A lone phenylalanine, set on a strand among valines, leucines and isoleucines, is the only aromatic residue at this site on the bacterioopsin transcriptional activator from Halobacteria. Nearby lie flexible-looking loops and a helix that mixes small nonpolar residues with acidic ones.

The target sequence: MKQARLRVTPPAGETIPVHRAIQSAEGAGDAVLLSGGADLADPTELFSIAGAADAVRGALEAEAGVRSVDVLSTAEGETYVYIRERGDERAIADVLTAGTLVVTLPIRFRADGPVDLTVLGSGTDLREALSVVREVADVTVLSVREGWSAAPDSLTERQREVLAAAYEAGYYDYPRRATQDEVASTLGISGSTVAEHLRHAEAALVAAALGKNEDA

The starting binder, a 71-residue minibinder: MSSYERADKKIEEVFDDVVEDMPDDEREAAREALDEIKETFKGQSWLVWLGLYAQLYVFLARLRRAVRRRR

Modelled complex:
């Protein structure tokens, strides 16, 4: 089984209302779908959207396809909202579980247009899906790895690389088998750079473990 | 040709391979099932449609591989 991270670019205007709203407004950034109301006639979706609560609410309420917005909390430049959409559109969560490919949450709807998502499947199924999807959509493969990880979508490729090097060196062992400076030497970067990347990666993993899902 | 027409063509090509050797009554039932599934794609956003299309294609491709192994 493989895990593929993909970037798909919808044609202009051919996306969900929340995605259109953040592309049309200033002060709102990327929207991360954390949970969706599957199979309901009135789907409710949980998003984390970059921006202050007033800017995010304003962007969403200006979008005709958004029925209601309930702000749950704000933290560190992110606004957490429950959103209900107009219409009979099937929930994204239903599509994610409908077949032999598994598309996992979270899904990132980027303010600059693309959608980032993670797909699990056999190498054969992923290859066939990519081949046929590329005939109708622009798709960039961001990464492919063996197996599956619940690690948050917020880890950059560099943060993941540094985290892996630290783990392999024994930095996370008890007793520790490597210092931050030794990890930095292995990577050819400064100790302060390693410390920064590890702090951000650790914060994301702790948030995921505690159910916070913070994207910093 | 629209992207929807290209996608439908790909689905039909793999479907034809799957049902090639089926008896007429089974092939007719499979056609009805495919058409019912396609109806559920209507009215969906592009992104949802793309996901449904990919899932259907992969499912039919798995069936095609299974049919070819039995020959």
């Amino acid at each position: 089984m493989k895990q593929a991270r993909l970037r798909v670019t919808p044609p202009a205007g051919e996306t969900i209302p929340v995605h259109r709203a953040i592309q049309s407004a200033e002060g709102a950034g990327d929207a991360v779908l954390l949970s969706g109301g599957a199979d309901l006639a009135d789907p409710t979706e949980l998003f984390s959207i970059a921006g202050a609560a007033d800017a995010v609410r304003g962007a969403l309420e200006a979008e005709a396809g958004v029925r209601s917005v309930d702000v749950l909390s704000t933290a560190e430049g992110e606004t957490y909202v429950y959103i209900r959409e107009r219409g009979d559109e099937r929930a994204i969560a239903d599509v994610l579980t409908a077949g032999t490919l598994v598309v996992t949450l979270p899904i990132r709807f980027r303010a600059d247009g693309p959608v980032d998502l993670t797909v699990l499947g056999s190498g054969t199924d992923l290859r066939e899906a990519l081949s046929v999807v590329r005939e109708v959509a622009d798709v960039t493969v961001l990464s492919v790895r063996e197996g599956w990880s619940a690690a948050p979508d917020s880890l950059t490729e560099r943060q993941r690389e540094v985290l892996a090097a630290a783990y392999e060196a024994g930095y996370y062992d008890y007793p520790r088998r490597a210092t931050q400076d030794e990890v930095a030497s292995t990577l050819g970067i400064s100790g302060s750079t390693v410390a920064e990347h590890l702090r951000h990666a650790e914060a994301a993993l702790v948030a995921a473990a505690l159910g916070k899902n913070e994207d910093a | 040709m629209s992207s929807y027409e290209r996608a439908d063509k790909k689905i039909e090509e793999v479907f034809d391979d799957v049902v090639e050797d089926m008896p007429d009554d089974e092939r007719e039932a499979a056609r009805e099932a495919l058409d019912e599934i396609k109806e559920t794609f209507k009215g969906q956003s592009w992104l949802v449609w793309l996901g449904l299309y990919a899932q259907l294609y992969v499912f039919l491709a798995r069936l095609r591989r299974a049919v070819r192994r039995r020959r």

The binder lays its third helix across the site, from L47 against target F109 to R62 and R65, which pair with target D125. Its first helix reaches target V132, E135 and V136. Every structure and binding effect here, however believable, is computed rather than measured. Each step makes substitutions in the best binder so far, the working design.

If A54E is tested, it should come out far behind the starting design. A54 only grazes target V133, and with glutamate there, no reliable complex is predicted. A longer, charged side chain probably has neither room nor water in this nonpolar spot.

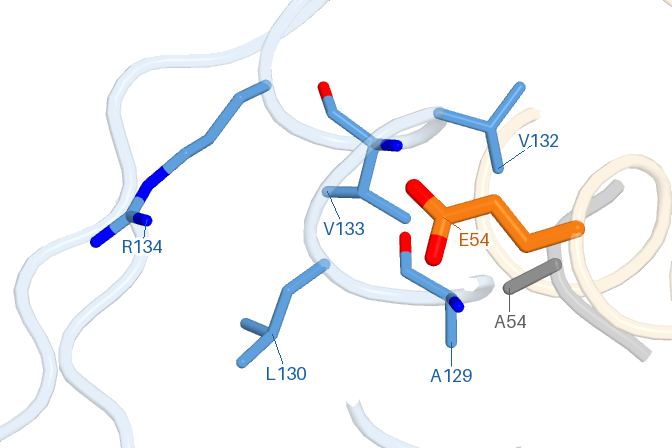
A54E, laid onto the earlier pose near target A129, V132 and V133, with the old side chain gray, the new one orange and target residues blue. Only one of the repeated predictions is pictured each time, with dashes for its possible hydrogen bonds; the text goes by what most predictions agree on, which may be fewer bonds.

For L50E/L52V, the predicted verdict is strongly unfavorable. L50 rests against target V133 and L52 against target V95, and the variant finds no convincing placement. Burying a carboxylate is the likelier culprit, although the shorter valine may contribute.

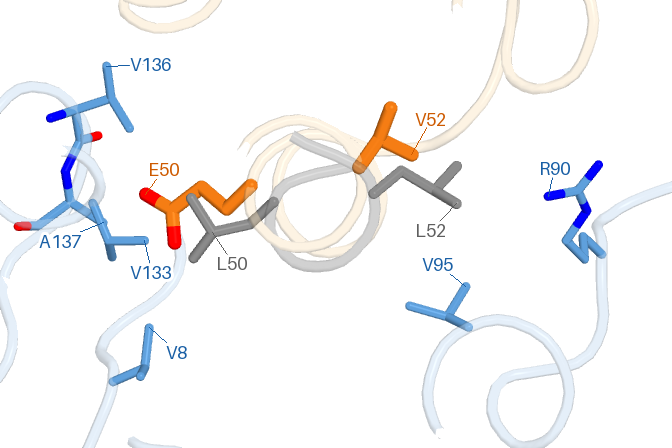
L50E/L52V, laid onto the earlier pose near target V95, V133 and V136.

The L47I variant is predicted to bind much better, and becomes the working design. Leucine touches target F109, while isoleucine keeps that contact and adds target I92 and L96, suggesting that its branching fits this hydrophobic patch. Elsewhere, binder Y4 gains target V136 and binder R6 forms a salt bridge with target E135, while binder Y53 loses its contacts.

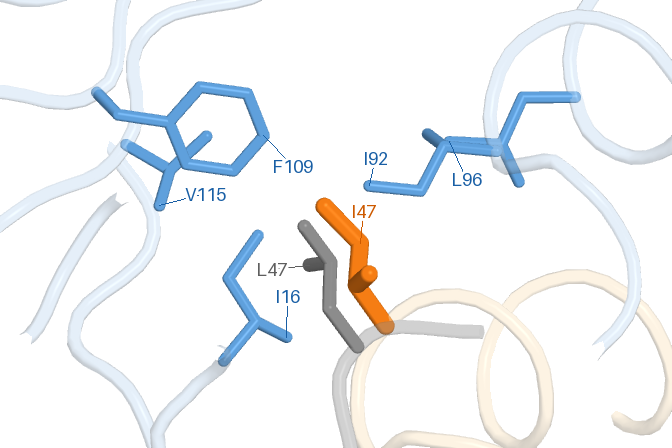
L47I with target I92, L96 and F109.

A7G should come out far behind the working design. Alanine brushes target V132, E135 and V136, glycine only V136, and the new contacts of binder Y4 and R6 disappear. Glycine's flexibility may loosen the first helix.

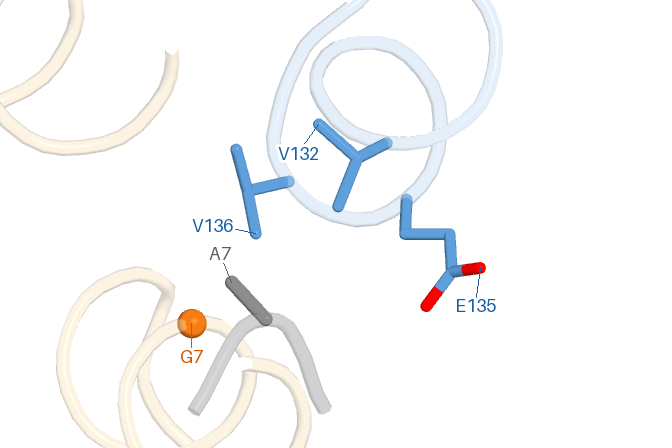
A7G with target V132, E135 and V136.

For V48T/Y53F, the predicted verdict is unfavorable. Threonine keeps target V95 but loses I92, whereas phenylalanine engages target V132, V133 and V136, where tyrosine has no steady partner. A hydroxyl at position 48 may cost more than the ring gains, but the effects cannot be separated.

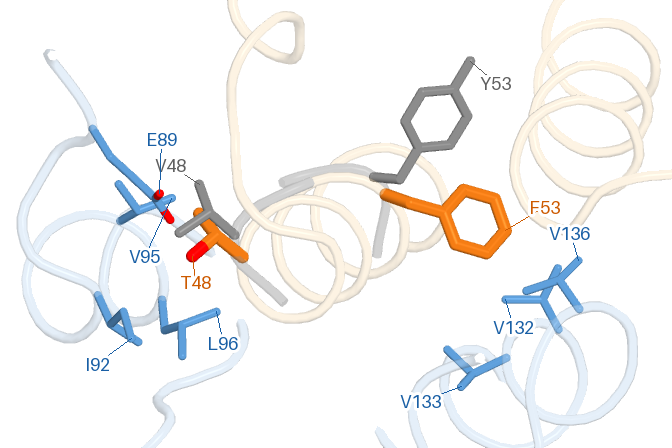
V48T/Y53F with target I92, V95, V132, V133 and V136.

The G43A variant is predicted to bind much worse. G43, in the loop before the third helix, barely reaches target E89, and alanine has no steady contact. Binder Y4 and R6 again lose their gains. These contacts explain little; perhaps the loop needs a backbone conformation that favors glycine.

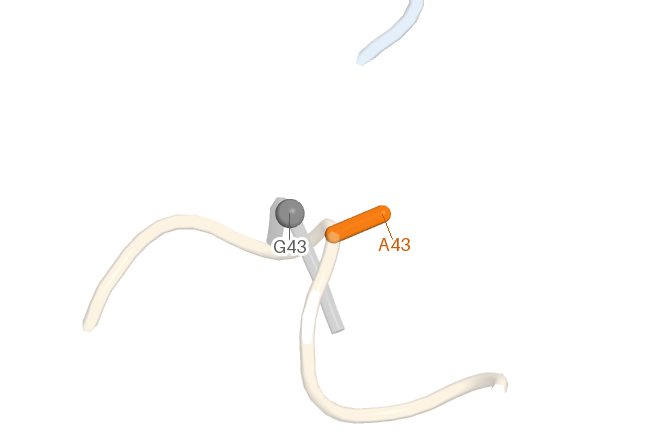
G43A, with no target residue close enough to be drawn.

On testing, S3P/G51I/Q55K should come out ahead, so it becomes the working design. Proline settles against target V136, which serine only skims. Isoleucine reaches target V95 and V103, plausibly filling space left by glycine, though binder I47 gives up target L96. Lysine hydrogen-bonds to the target backbone at L96, A98 and L101, where glutamine uses A98, T100 and L101. No single substitution can claim the gain.

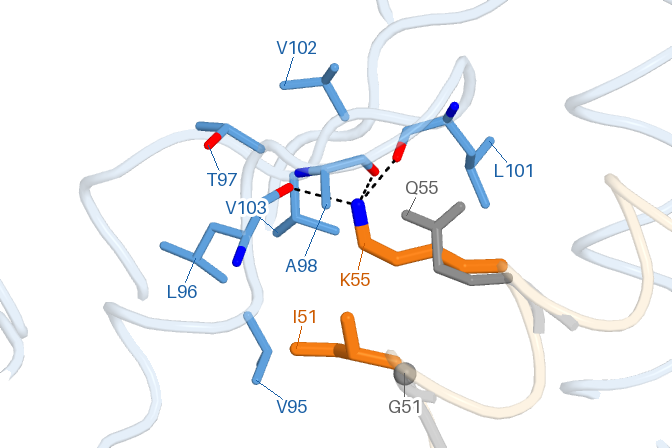
G51I and Q55K with target V95, L96, A98, L101 and V103.

For I47E/V48M/R62D, the predicted verdict is strongly unfavorable. The original residues cover target I92, V95 and F109 and form a salt bridge with D125, whereas the variant has no dependable pose. Putting one acid in a hydrophobic patch and another opposite an aspartate could account for this, and methionine's part is unknown.

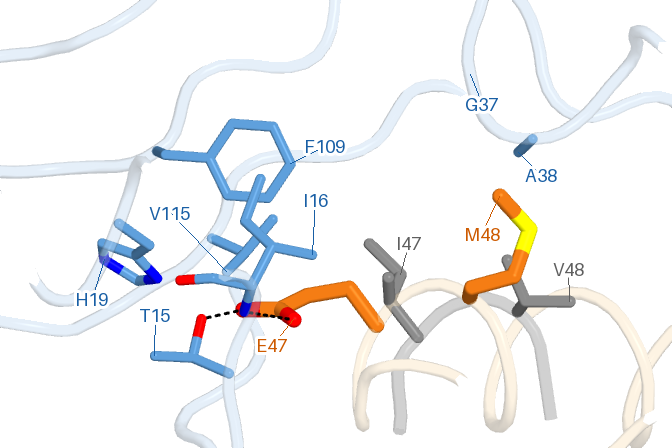
I47E and V48M with target I16, F109 and V115.

The A7G/Q44F variant is predicted to bind worse. Phenylalanine still leans on target R90 but cannot make glutamine's hydrogen bond to its backbone. Glycine again retains only a faint touch on target V136. Since A7G is unfavorable alone, Q44F is not necessarily to blame.

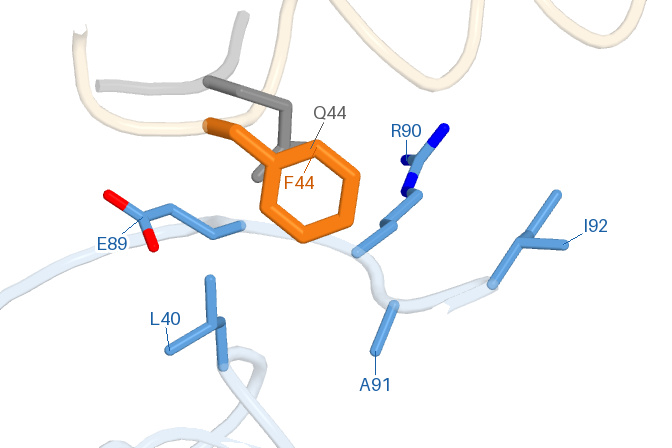
Q44F with target E89, R90 and I92.

I47L/K55Q should come out level with the working design, which stays. Leucine touches target I92 and F109 just as isoleucine does, and glutamine bonds to the target backbone at T100 and L101. Unless the reversions offset each other, isoleucine's earlier advantage depends on context, and the previous gain owes more to P3 or I51 than to K55.

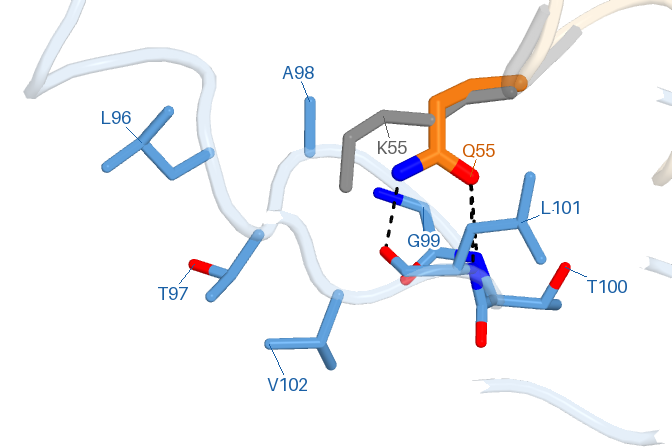
K55Q with target L96, A98, T100 and L101.

For A61K/R64Q, the predicted verdict is favorable, and both substitutions enter the working design. Lysine lies against target E128, as alanine does, while glutamine gives up arginine's marginal contact with it. Positive charge may be better placed at position 61, but no new salt bridge appears, and the contacts do not settle the cause.

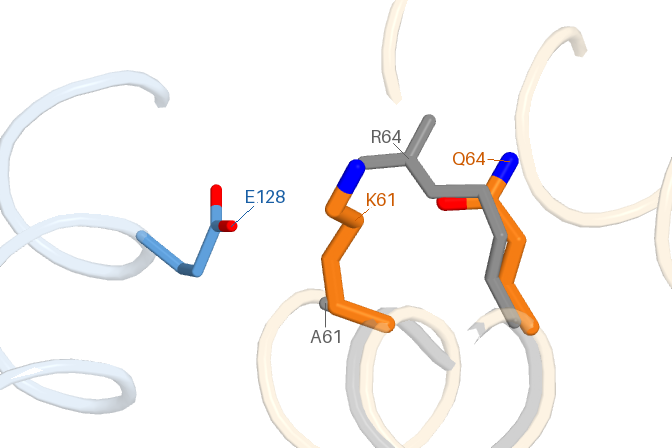
A61K/R64Q with target E128.

The P3L variant is predicted to bind worse. Leucine keeps target V136 and adds P11, while binder K10 loses target S131. The added contact evidently does not pay, perhaps because proline's rigidity suits the start of a helix.

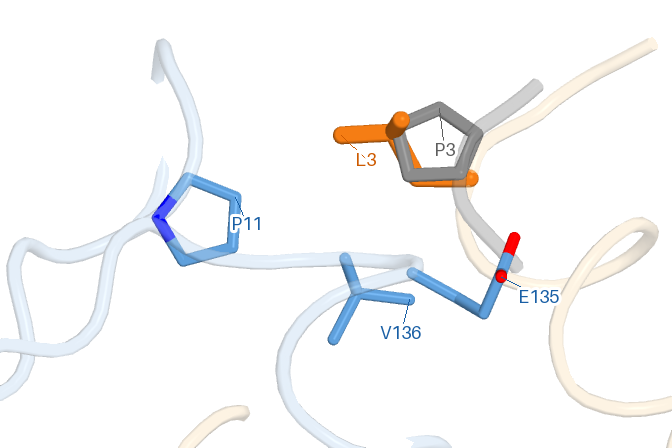
P3L with target P11, E135 and V136.

If V58N is tested, it should fall behind the working design. Valine sits against target D125 and A129; asparagine keeps D125 but trades A129 for a hydrogen bond to target T100. That bond probably fails to repay the lost nonpolar packing and the water stripped from the amide.

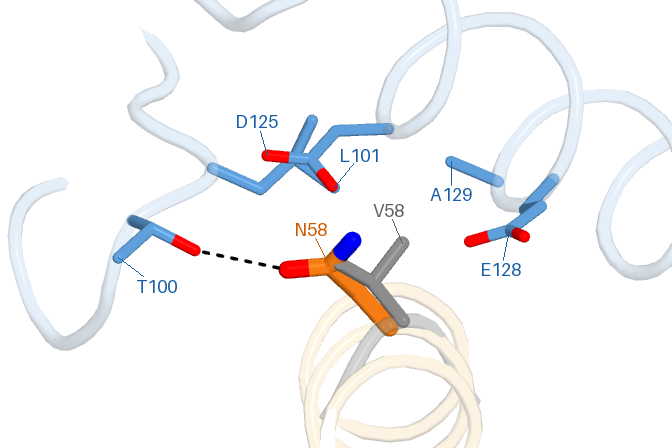
V58N with target T100, D125 and A129.

For R62Q, the predicted verdict is neutral, so arginine stays. Glutamine preserves the hydrogen bond to target T100 and replaces the salt bridge to D125 with a hydrogen bond. A polar partner seems to be enough here, even without a charge.

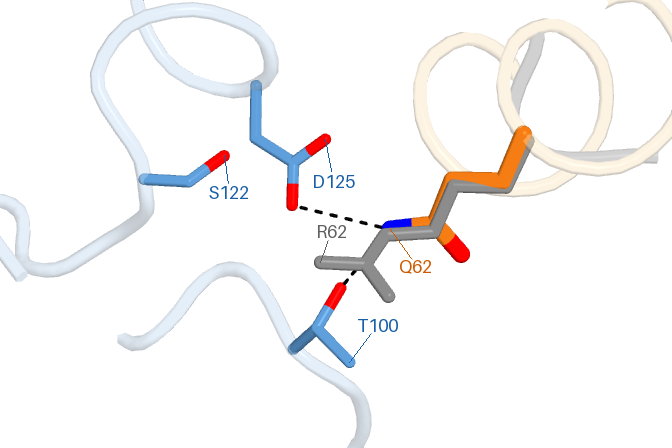
R62Q with target T100, S122 and D125.

The L52D variant is predicted to bind worse. Aspartate abandons leucine's contact with target V95 and forms a salt bridge with target R90. That ion pair, presumably exposed to water, appears to be worth less than covering the valine.

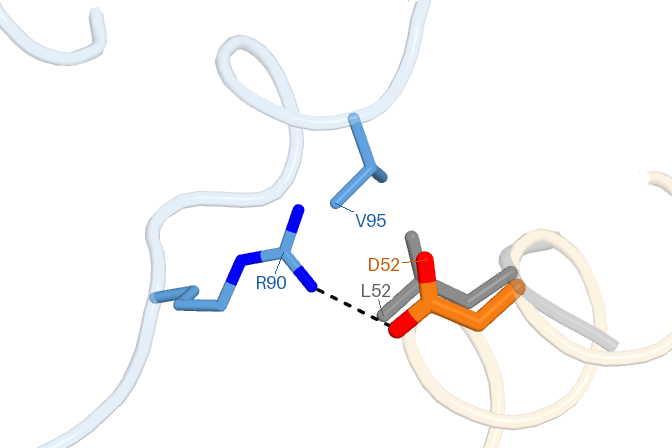
L52D with target R90 and V95.

A7G/Q44R/K55N should come out far behind the working design. Arginine stays against target R90, putting like charges together and losing the backbone hydrogen bond. Asparagine bonds to the target backbone at T100 and L101 rather than L96, A98 and L101, and glycine slips off target V136. A7G is already suspect, so the other contributions remain uncertain.

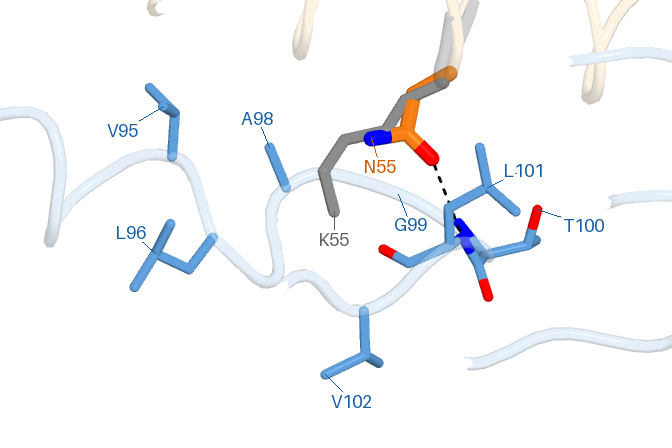
K55N with target L96, A98, T100 and L101.

For L52N/K55Y, the predicted verdict is strongly unfavorable. Asparagine loses target V95 and only skims L96. Tyrosine spreads across target L96, T97, L101, V102 and V103, exchanging lysine's backbone bonds for one to V103. Binder I47 and V48 both lose target I92, so the bulky ring may shift the helix, although a polar residue at position 52 is a likely liability too.

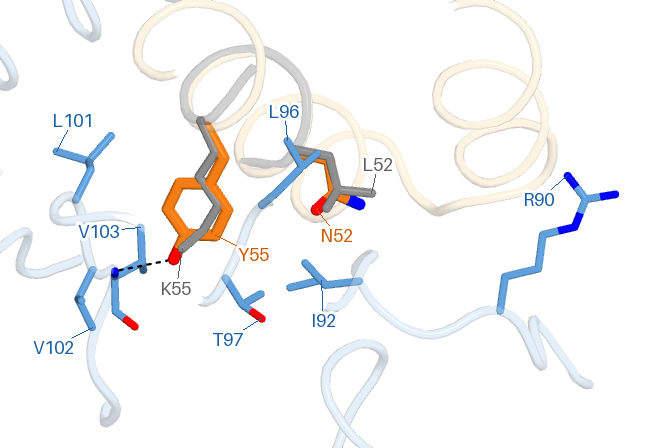
L52N/K55Y with target L96, T97, L101 and V103.

The K10V/Y57E variant is predicted to bind worse. Valine retains target E135 but loses lysine's reach to S131 and V132. Glutamate keeps tyrosine's contacts with target E128 and V132 and adds a hydrogen bond to S131. Both substitutions make the binder more negative beside an acidic helix, which may outweigh that bond.

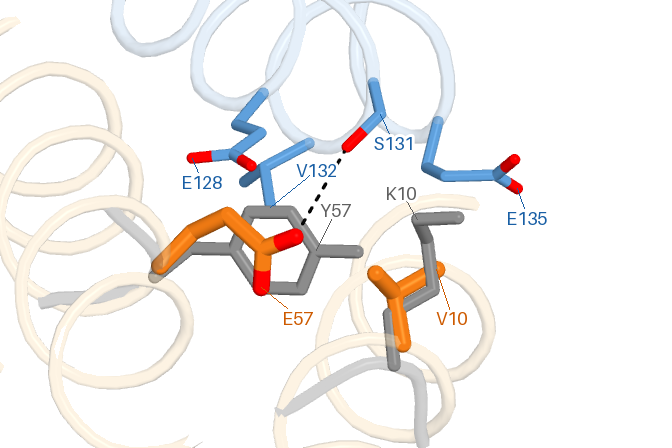
K10V/Y57E with target E128, S131, V132 and E135.

The best design overall carries S3P/L47I/G51I/Q55K/A61K/R64Q. It has a confidently modelled interface and is predicted to bind far better than the start.

Its sequence: MSPYERADKKIEEVFDDVVEDMPDDEREAAREALDEIKETFKGQSWIVWLILYAKLYVFLKRLQRAVRRRR

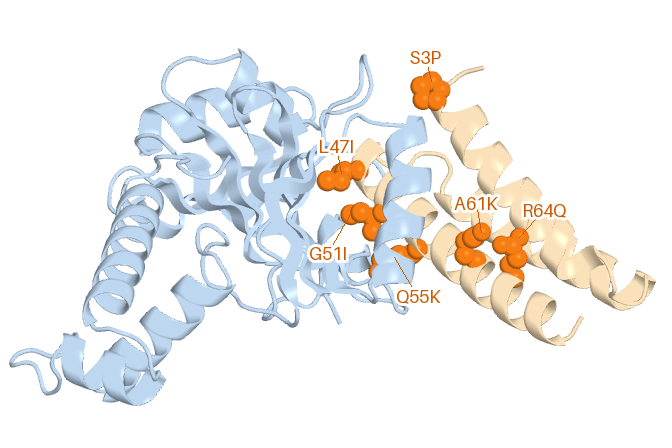
The final complex, with the target pale blue, the binder pale orange and the side chains that differ from the start as orange spheres.

For this target, the predictions favor a nonpolar face on the binder's third helix. Isoleucine or, in the later context, leucine at position 47 meets target I92 and F109. Binder V48, I51 and L52 cover target V95, L50 meets target V133 and V136, and V58 meets target A129. Binder W46 lies against the target loop around P10 and P11, though it is never varied.

Around this face, the predictions favor hydrogen-bond donors: lysine or glutamine at position 55 for the backbone around target L101, and arginine or glutamine at 62 for target T100 and D125. The best design also sets basic residues R6, K10, K61 and R65 against the target's acidic helix. Binder P3, A7, G43 and A54 are worth keeping despite their modest contacts, probably for backbone shape or close fit.

The changes to avoid are acids within the nonpolar face, added negative charge opposite the acidic helix, and glycine at position 7. Trading hydrophobic packing for a new polar bond, as at positions 52 and 58, is also predicted to weaken binding.